Point mutations in a minibinder modelled against a TubC N-terminal docking domain-containing protein

The starting design is a 77-residue minibinder that finds no well-defined position on its target, a TubC N-terminal docking domain-containing protein from Sphaerotilaceae. All structures and binding outcomes described here come from computational prediction, not from measurement.

Target sequence: MGAPELLHHLRGAGLVLTLTPAGGLHVAPRTALTDDHRAAIRTERDALVLALQAEAQDPPSRRSSNPLMTPEQGDECHAGGWDDAELSAFTAREARFIRMGRVADAEHLAERLTLRDRQRDDRRLCLECAALADNRRCLVALSGRLAGADRRIEPVQTILQRCPGFMRASGLA

Starting design: PLSLEEQEILTALFIKYINEKFKDKSDVSGIRTKLKAAIDDGETQYYWRAVYDRDGIEETDYYVFKDGRFVLYDPDQ

Modelled complex:
């Protein structure tokens, strides 16, 4: 199987592959990654990197009008029929996470938050917080306003937590 | 919350634990570790992060120290 066919197959299995700054591969969601996938990636690693580099030099058409939304995301990723409010919240969350550079796991994280909402779980990710700085720091902690936290705390951005300093980012539900 | 001394001791133990866990794994390289944290109900929860390359894929794992040992943490739970 050649690298373009493998890349298509992996994407068809629901995997997103991205190049890291160090020139490696990041694959998400990890839960969809099988040992067979790992073996194929090991075999075709250099060719996959070249294929992804080639895609980066020939970006998708601008006629794709809204790259932050997919037209039929509910049939394959969102079984169970999301209502308009759930879809709107999902879309805003995914778009934010992509803007923050989490292309490989933005969809998974947004789906997880939809399930959280359905379960009435009141925990939040730091990714949803307005106080999360681009460089991985928490502005509330840095200002000394986060009780019990070191000012220089480096939060785990993807763990649900009940943070007393949480500030919902603009445009999120 | 853990004192700075406790954080340093546990981090050193984590490095030893990770090196032992992966010592026979020829498909793993480039292991990097870092202590991270989260705040839940005013309590600081500590996580030890390991980032490594396995079969050409960058992996990230989080561990908690529980009952005298490091346990893999599933953030989706």
């Amino acid at each position: 199987m050649g690298a373009p066919e493998l890349l298509h197959h992996l994407r068809g299995a629901g995997l997103v592959l991205t190049l890291t700054p160090a020139g490696g591969l990041h694959v998400a969601p990890r839960t969809a990654l099988t040992d067979d996938h790992r073996a194929a990636i090991r075999t075709e690693r250099d060719a996959l990197v070249l294929a992804l580099q080639a895609e980066a030099q020939d970006p998708p058409s601008r006629r794709s009008s809204n790259p932050l939304m997919t037209p039929e995301q509910g049939d394959e990723c969102h079984a169970g029929g999301w209502d308009d409010a759930e879809l709107s919240a999902f879309t805003a969350r995914e778009a934010r996470f992509i803007r923050m550079g989490r292309v490989a796991d933005a969809e998974h994280l947004a789906e997880r938050l939809t399930l959280r909402d359905r379960q009435r779980d009141d925990r939040r990710l730091c990714l949803e917080c307005a106080a999360l700085a681009d460089n991985r720091r928490c502005l509330v902690a840095l200002s000394g306003r986060l009780a019990g936290a070191d000012r220089r705390i480096e939060p785990v951005q993807t763990i649900l937590q009940r943070c007393p300093g949480f500030m919902r980012a603009s445009g999120l539900a | 919350p853990l004192s700075l001394e406790e954080q340093e001791i546990l981090t050193a133990l984590f490095i030893k634990y990770i090196n032992e866990k992966f010592k026979d794994k020829s498909d793993v390289s480039g292991i990097r570790t870092k202590l991270k944290a989260a705040i839940d109900d005013g309590e600081t929860q500590y996580y030890w992060r390991a980032v490594y390359d396995r079969d050409g894929i960058e992996e990230t794992d989080y561990y908690v120290f529980k009952d005298g040992r490091f346990v893999l943490y599933d953030p989706d739970q």

Mutations are always in the binder. Each design is made from the best one so far, the incumbent, and is compared with it.

The Leu72→Glu/Tyr73→His variant is thought to leave the binder less able to bind the target. The mutations put an acid in place of a hydrophobic residue in the binder's fourth strand and a smaller, more polar ring in the adjoining loop. Neither parent nor variant docks reliably, so there are no contacts to explain the result. The starting design remains the incumbent.

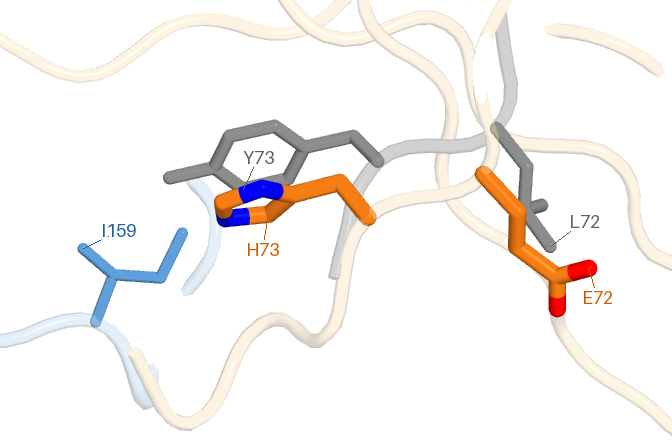
Leu72→Glu/Tyr73→His near target Ile159, with old side chains in gray, new ones in orange and target residues in blue. Here and below, any dashes link polar atoms that lie close in one sampled model; only those that persist from model to model count as bonds in the text.

Following Lys36→Leu/Tyr47→Phe, the binder is predicted to bind more strongly. It now takes up a defined position, with Leu36 in its first strand resting against target Glu154 and Val156, and Phe47 in its second strand against target Val156 and Ile159. Removing a charge and a hydroxyl plausibly makes this face a better match for the exposed hydrophobic side chains of the target strand, although the two contributions cannot be separated. Both mutations are carried forward.

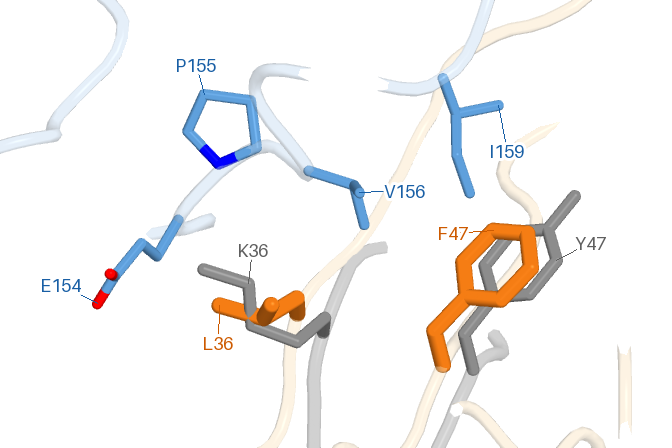
Lys36→Leu/Tyr47→Phe with target Glu154, Pro155, Val156 and Ile159.

The Arg49→Glu variant is expected to associate with the target more readily than the incumbent. Neither residue at this second-strand position makes a lasting contact with the target, and elsewhere binder Glu58 loses a hydrogen bond to target Thr20, so the contacts do not account for the gain. The target site is rich in arginine, and a more negative binder may suit it at longer range. Glu49 is retained.

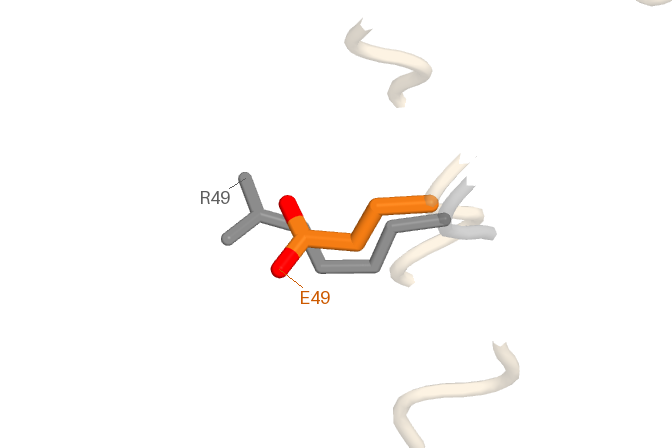
Arg49→Glu, with no target residue near enough to be drawn.

Against the target, the Glu58→Ser/Tyr73→Leu variant is predicted to perform far worse than the incumbent. Glu58, in the binder's third strand, lies against target Thr20 and forms a main-chain hydrogen bond with target Leu25, while the loop residue Tyr73 covers target Ile159. With both side chains shortened, the binder no longer docks reliably. Weakening two separate parts of the interface at once may be the cause, but neither mutation can be singled out, and both are dropped.

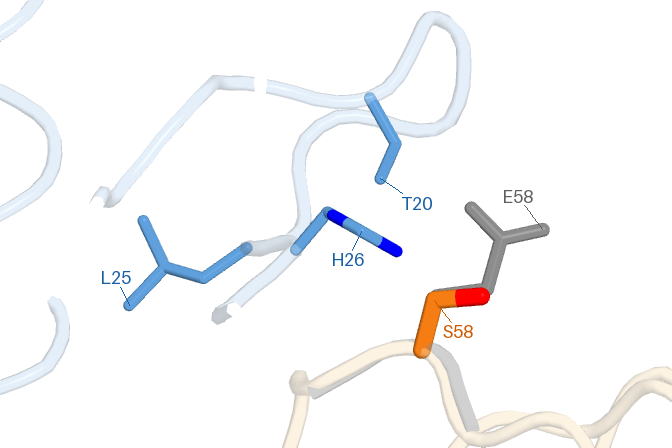
Glu58→Ser beside target Thr20, Leu25 and His26, with the variant overlaid on the incumbent's pose.

The computed effect of Asp76→Phe on binding is a reduction. Asp76, in the binder's C-terminal loop, forms a salt bridge with target Arg112. Phenylalanine instead lies against target Pro29, His108 and Arg112, with a hydrogen bond from its backbone to that arginine. The binder's third strand also rearranges: Glu58 gains contacts with target His26 and Val27, but Glu59 and Thr60 lose their polar links to target Arg30, which now has binder Arg54 nearby. The added packing apparently does not repay the lost charge pairing, and Asp76 stays.

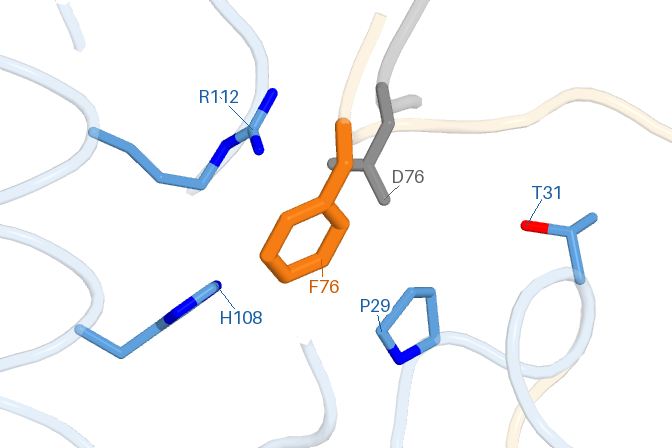
Asp76→Phe with target Pro29, Thr31, His108 and Arg112.

The Thr60→Glu variant is thought to leave the binder better able to engage the target. Thr60, in the third strand, hydrogen-bonds to target Arg30 through its backbone. Glutamate reaches target Arg102 and forms a salt bridge, and binder Glu58 additionally settles against target His26. A long acidic side chain seems well placed here to use a positive charge that threonine leaves unpaired. This design becomes the incumbent.

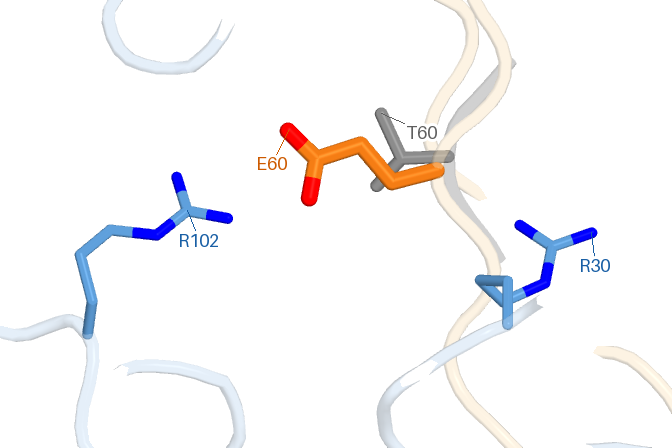
Thr60→Glu with target Arg30 and Arg102.

Following Pro1→Leu/Asp40→Trp, predicted binding is much weaker. Residue 1 only grazes the target loop around Gly148 in either form. Asp40, at the end of the binder's first strand, rests on target Gln161 and hydrogen-bonds to the backbone of target Arg162. Tryptophan keeps the Gln161 contact but bonds to the backbone of target Leu160 instead. Its neighbours Ile39 and Asp41 lose their main-chain hydrogen bonds to target Cys163 and Arg162, and Ile39 leaves target Ala149, although binder Ile57 gains contact with target Arg38. The large ring probably disturbs the backbone pairing, but this design does not isolate it. Neither mutation is kept.

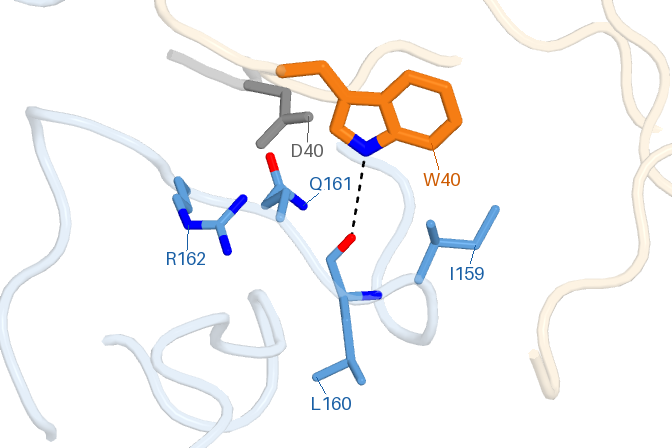
Asp40→Trp with target Ile159, Leu160, Gln161 and Arg162.

The Asp40→Tyr variant is expected to associate less readily than the incumbent. Like tryptophan, tyrosine hydrogen-bonds to the backbone of target Leu160 in place of Arg162, and it lies against target Leu160 and Gln161. Binder Ile39 switches its main-chain partner from target Cys163 to Arg162 and again leaves Ala149, while binder Asp41 stops packing against Arg162. An aromatic residue at position 40 thus appears sufficient to shift the pairing of this segment. Asp40 is retained.

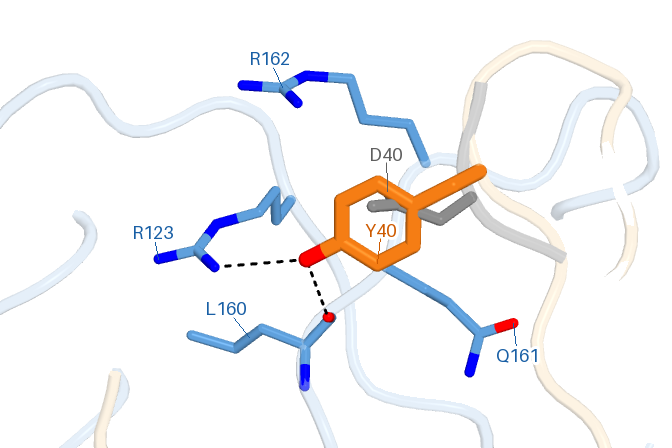
Asp40→Tyr with target Arg123, Leu160, Gln161 and Arg162.

The Ala37→Gln/Asp61→Glu variant performs far worse than the incumbent in the prediction. In the first strand, Gln37 preserves alanine's contact with target Ile153 and its main-chain hydrogen bonds to target Glu154 and Val156. In the third strand, Asp61 forms a salt bridge with target Arg30, whereas Glu61 finds no stable partner despite carrying the same charge. Binder Ala38, Ile39 and Gly56 also lose contacts with target Gln161, Cys163 and Leu25, respectively, while binder Arg54 gains a salt bridge to target Asp35. Side-chain length may matter at position 61, though a polar residue beside target Ile153 could also be costly. The incumbent is unchanged.

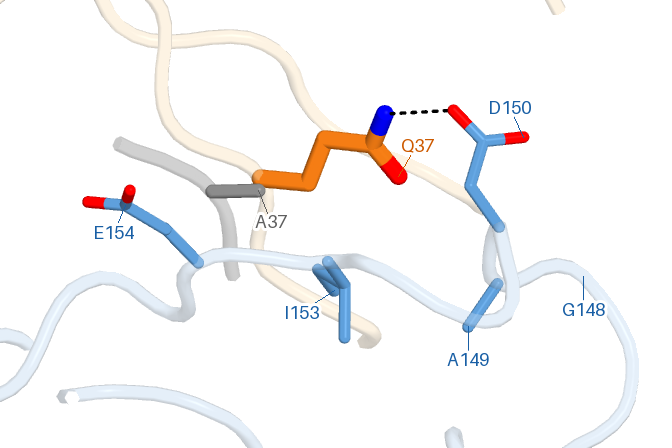
Ala37→Gln with target Gly148, Ala149, Asp150, Ile153 and Glu154.

The modelled effect of Gly56→Leu/Ile57→Val on binding is a large reduction. Gly56, in the loop leading into the binder's third strand, makes a main-chain hydrogen bond with target Leu25, and Ile57 nestles against target Val27 and Ile41. The variant has no dependable docking position. Leucine may not fit the space or backbone shape available to glycine, and valine offers the hydrophobic patch less surface. Either could contribute, and both are discarded.

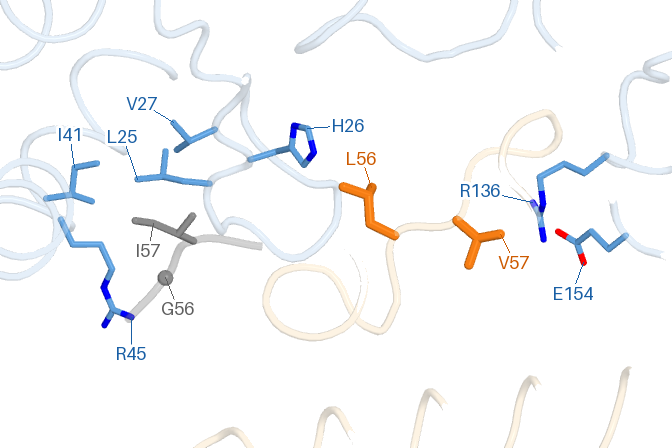
Gly56→Leu/Ile57→Val overlaid on the incumbent's pose, among target residues including Leu25, Val27 and Ile41.

The Leu4→Thr/Asp76→Glu variant is thought to leave the binder about as able to bind as before. Leu4, in the binder's helix, only brushes target Asp150 and Arg152. Threonine gives up these contacts, while binder Gln7 gains a hydrogen bond to Asp150. Glu76 trades the salt bridge with target Arg112 for packing against Arg112 and His108 and a hydrogen bond to the histidine. These small exchanges seem to balance, and the incumbent stays.

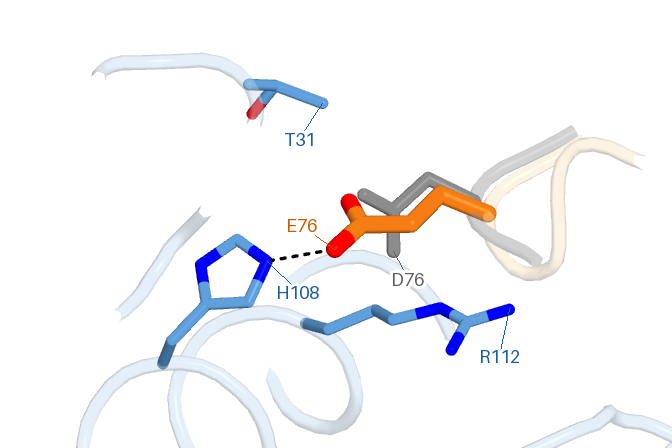
Asp76→Glu with target Thr31, His108 and Arg112.

Following Asp76→Asn, the binder is predicted to bind more weakly. Asparagine is close to aspartate in shape but uncharged, and the salt bridge with target Arg112 gives way to glancing contacts with Arg112 and Pro29 of the target. Binder Gly56 also loses its hydrogen bond to target Leu25. Together with the phenylalanine and glutamate results, this suggests that negative charge is the useful property at position 76. Asp76 is kept.

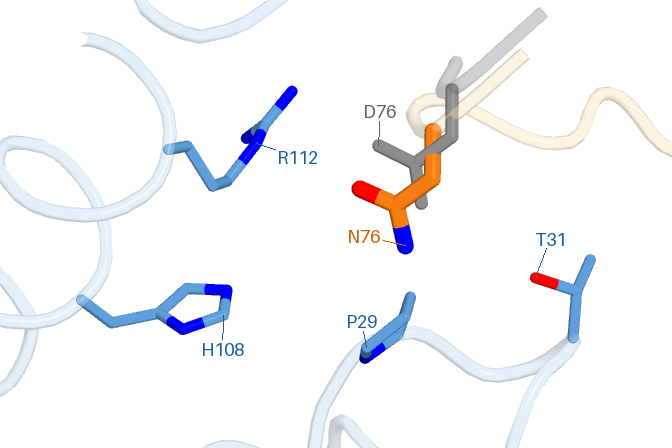
Asp76→Asn with target Pro29, Thr31, His108 and Arg112.

The Ala37→Ile/Gln45→Lys variant is expected to associate more readily than the incumbent. Ile37 keeps the contact with target Ile153 and the main-chain bonds to target Glu154 and Val156. Position 45, in the second strand, has no persistent target contact before or after. Elsewhere, binder Ile39 gains packing against target Gly148, and binder Ile57 against target Arg38. Isoleucine favors strand conformations and offers more hydrophobic surface than alanine without the polar amide of glutamine, so it may steady the pairing, but its effect is not separated from that of Lys45. Both are carried forward.

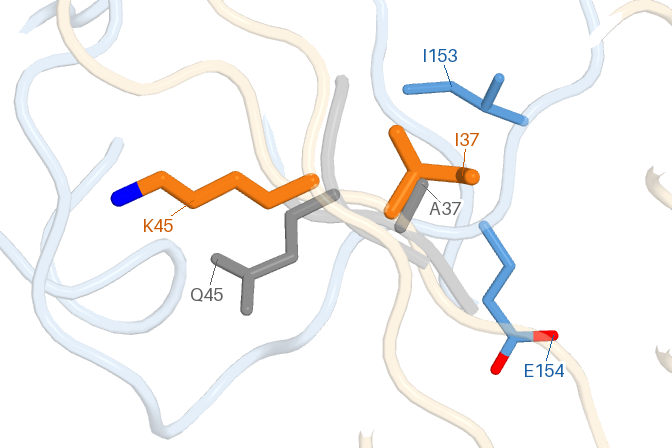
Ala37→Ile/Gln45→Lys with target Ile153 and Glu154.

Against the target, the Leu4→Val/Leu36→Phe variant is computed to perform far worse than the incumbent. Leu4 makes only marginal contact with target Asp150, whereas Leu36 sits against target Glu154 and Val156, beside the paired backbones. The variant loses its defined position altogether. Since threonine at position 4 was tolerated in an earlier double mutant, the bulky, rigid ring at position 36 is the likelier cause, although it is not tested alone. Both leucines stay.

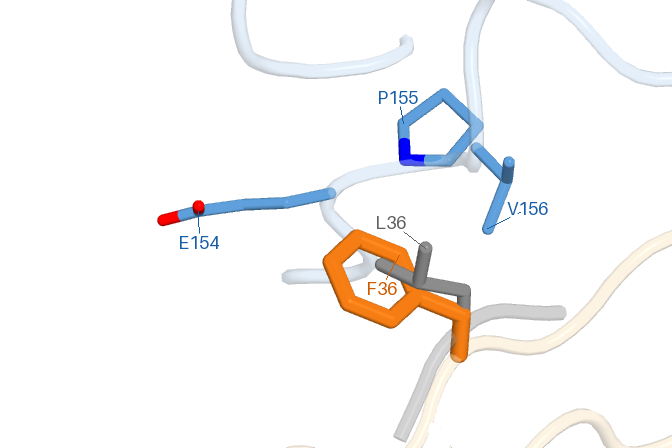
Leu36→Phe with target Glu154, Pro155 and Val156.

The predicted effect of Phe47→Leu/Ile57→Val on binding is a large reduction. Phe47 spans target Val156 and Ile159, but leucine reaches only Val156. Ile57 contacts target Val27, Leu33, Arg38 and Ile41, of which valine retains only Val27. Binder Ile39 also leaves target Gly148, and binder Pro75 and Asp76 lose hydrogen bonds to target Arg112 and His108. The smaller side chains appear to underfill both hydrophobic patches, with their separate costs unknown. Neither is adopted.

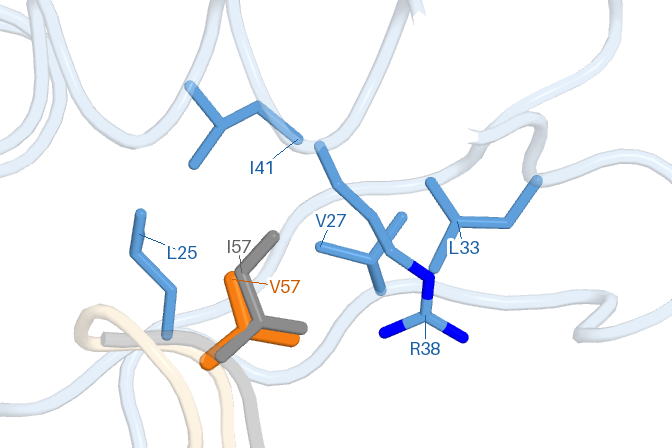
Ile57→Val with target Leu25, Val27, Leu33, Arg38 and Ile41.

The Asp40→Trp variant is thought to leave the binder far less able to bind. In place of aspartate's contact with target Gln161 and hydrogen bond to the backbone of target Arg162, the prediction yields no reliable docking at all. Tryptophan is therefore enough to cause a large predicted loss on this incumbent, which supports its role in the earlier Pro1→Leu/Asp40→Trp result. Asp40 is retained.

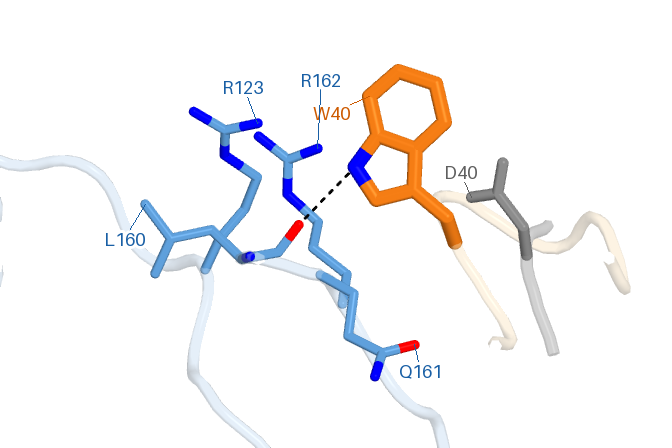
Asp40→Trp with target Arg123, Leu160, Gln161 and Arg162.

The best design overall carries Lys36→Leu/Ala37→Ile/Gln45→Lys/Tyr47→Phe/Arg49→Glu/Thr60→Glu. It is predicted to bind far better than the starting design, through a confidently modelled interface.

Final design: PLSLEEQEILTALFIKYINEKFKDKSDVSGIRTKLLIAIDDGETKYFWEAVYDRDGIEEEDYYVFKDGRFVLYDPDQ

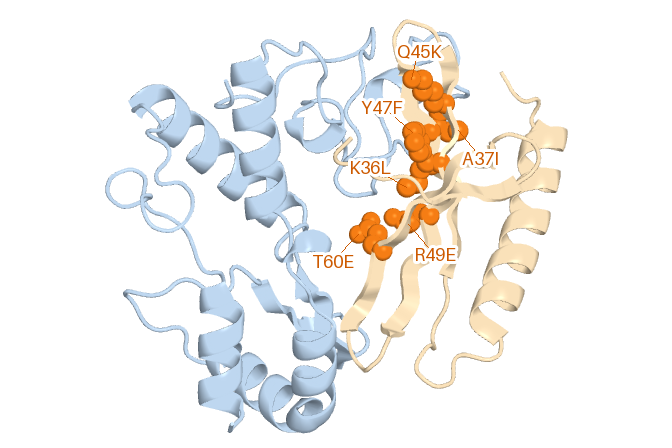
The whole final complex, with the target in pale blue, the binder in pale orange and side chains that differ from the start as orange spheres.

The predictions favor a binder that pairs its backbone with two regions of this target: through binder residues 37, 39 and 41 with the stretch from target Glu154 to Cys163, and through Gly56 and Glu58 with target Leu25. Hydrophobic side chains of suitable size support this pairing. Binder Leu36, Phe47, Tyr62 and Tyr73 together cover target Val156 and Ile159, Ile37 meets target Ile153, Ile39 lies among target Leu146, Ala149 and Pro164, and Ile57 fills the patch around target Val27 and Ile41.

Around these contacts, the predictions favor acids facing the target's arginines. Binder Asp41, Asp55, Glu59, Glu60, Asp61 and Asp76 pair with target Arg162, Arg42, Arg38, Arg102, Arg30 and Arg112, respectively, and single mutations support this preference at positions 60 and 76. The clearest things to avoid are an aromatic residue in place of Asp40 and a neutral one in place of Asp76. On the less direct evidence of paired mutations, the predictions also disfavor enlarging Leu36 or Gly56, lengthening Asp61, and shrinking Phe47, Ile57, Glu58 or Tyr73.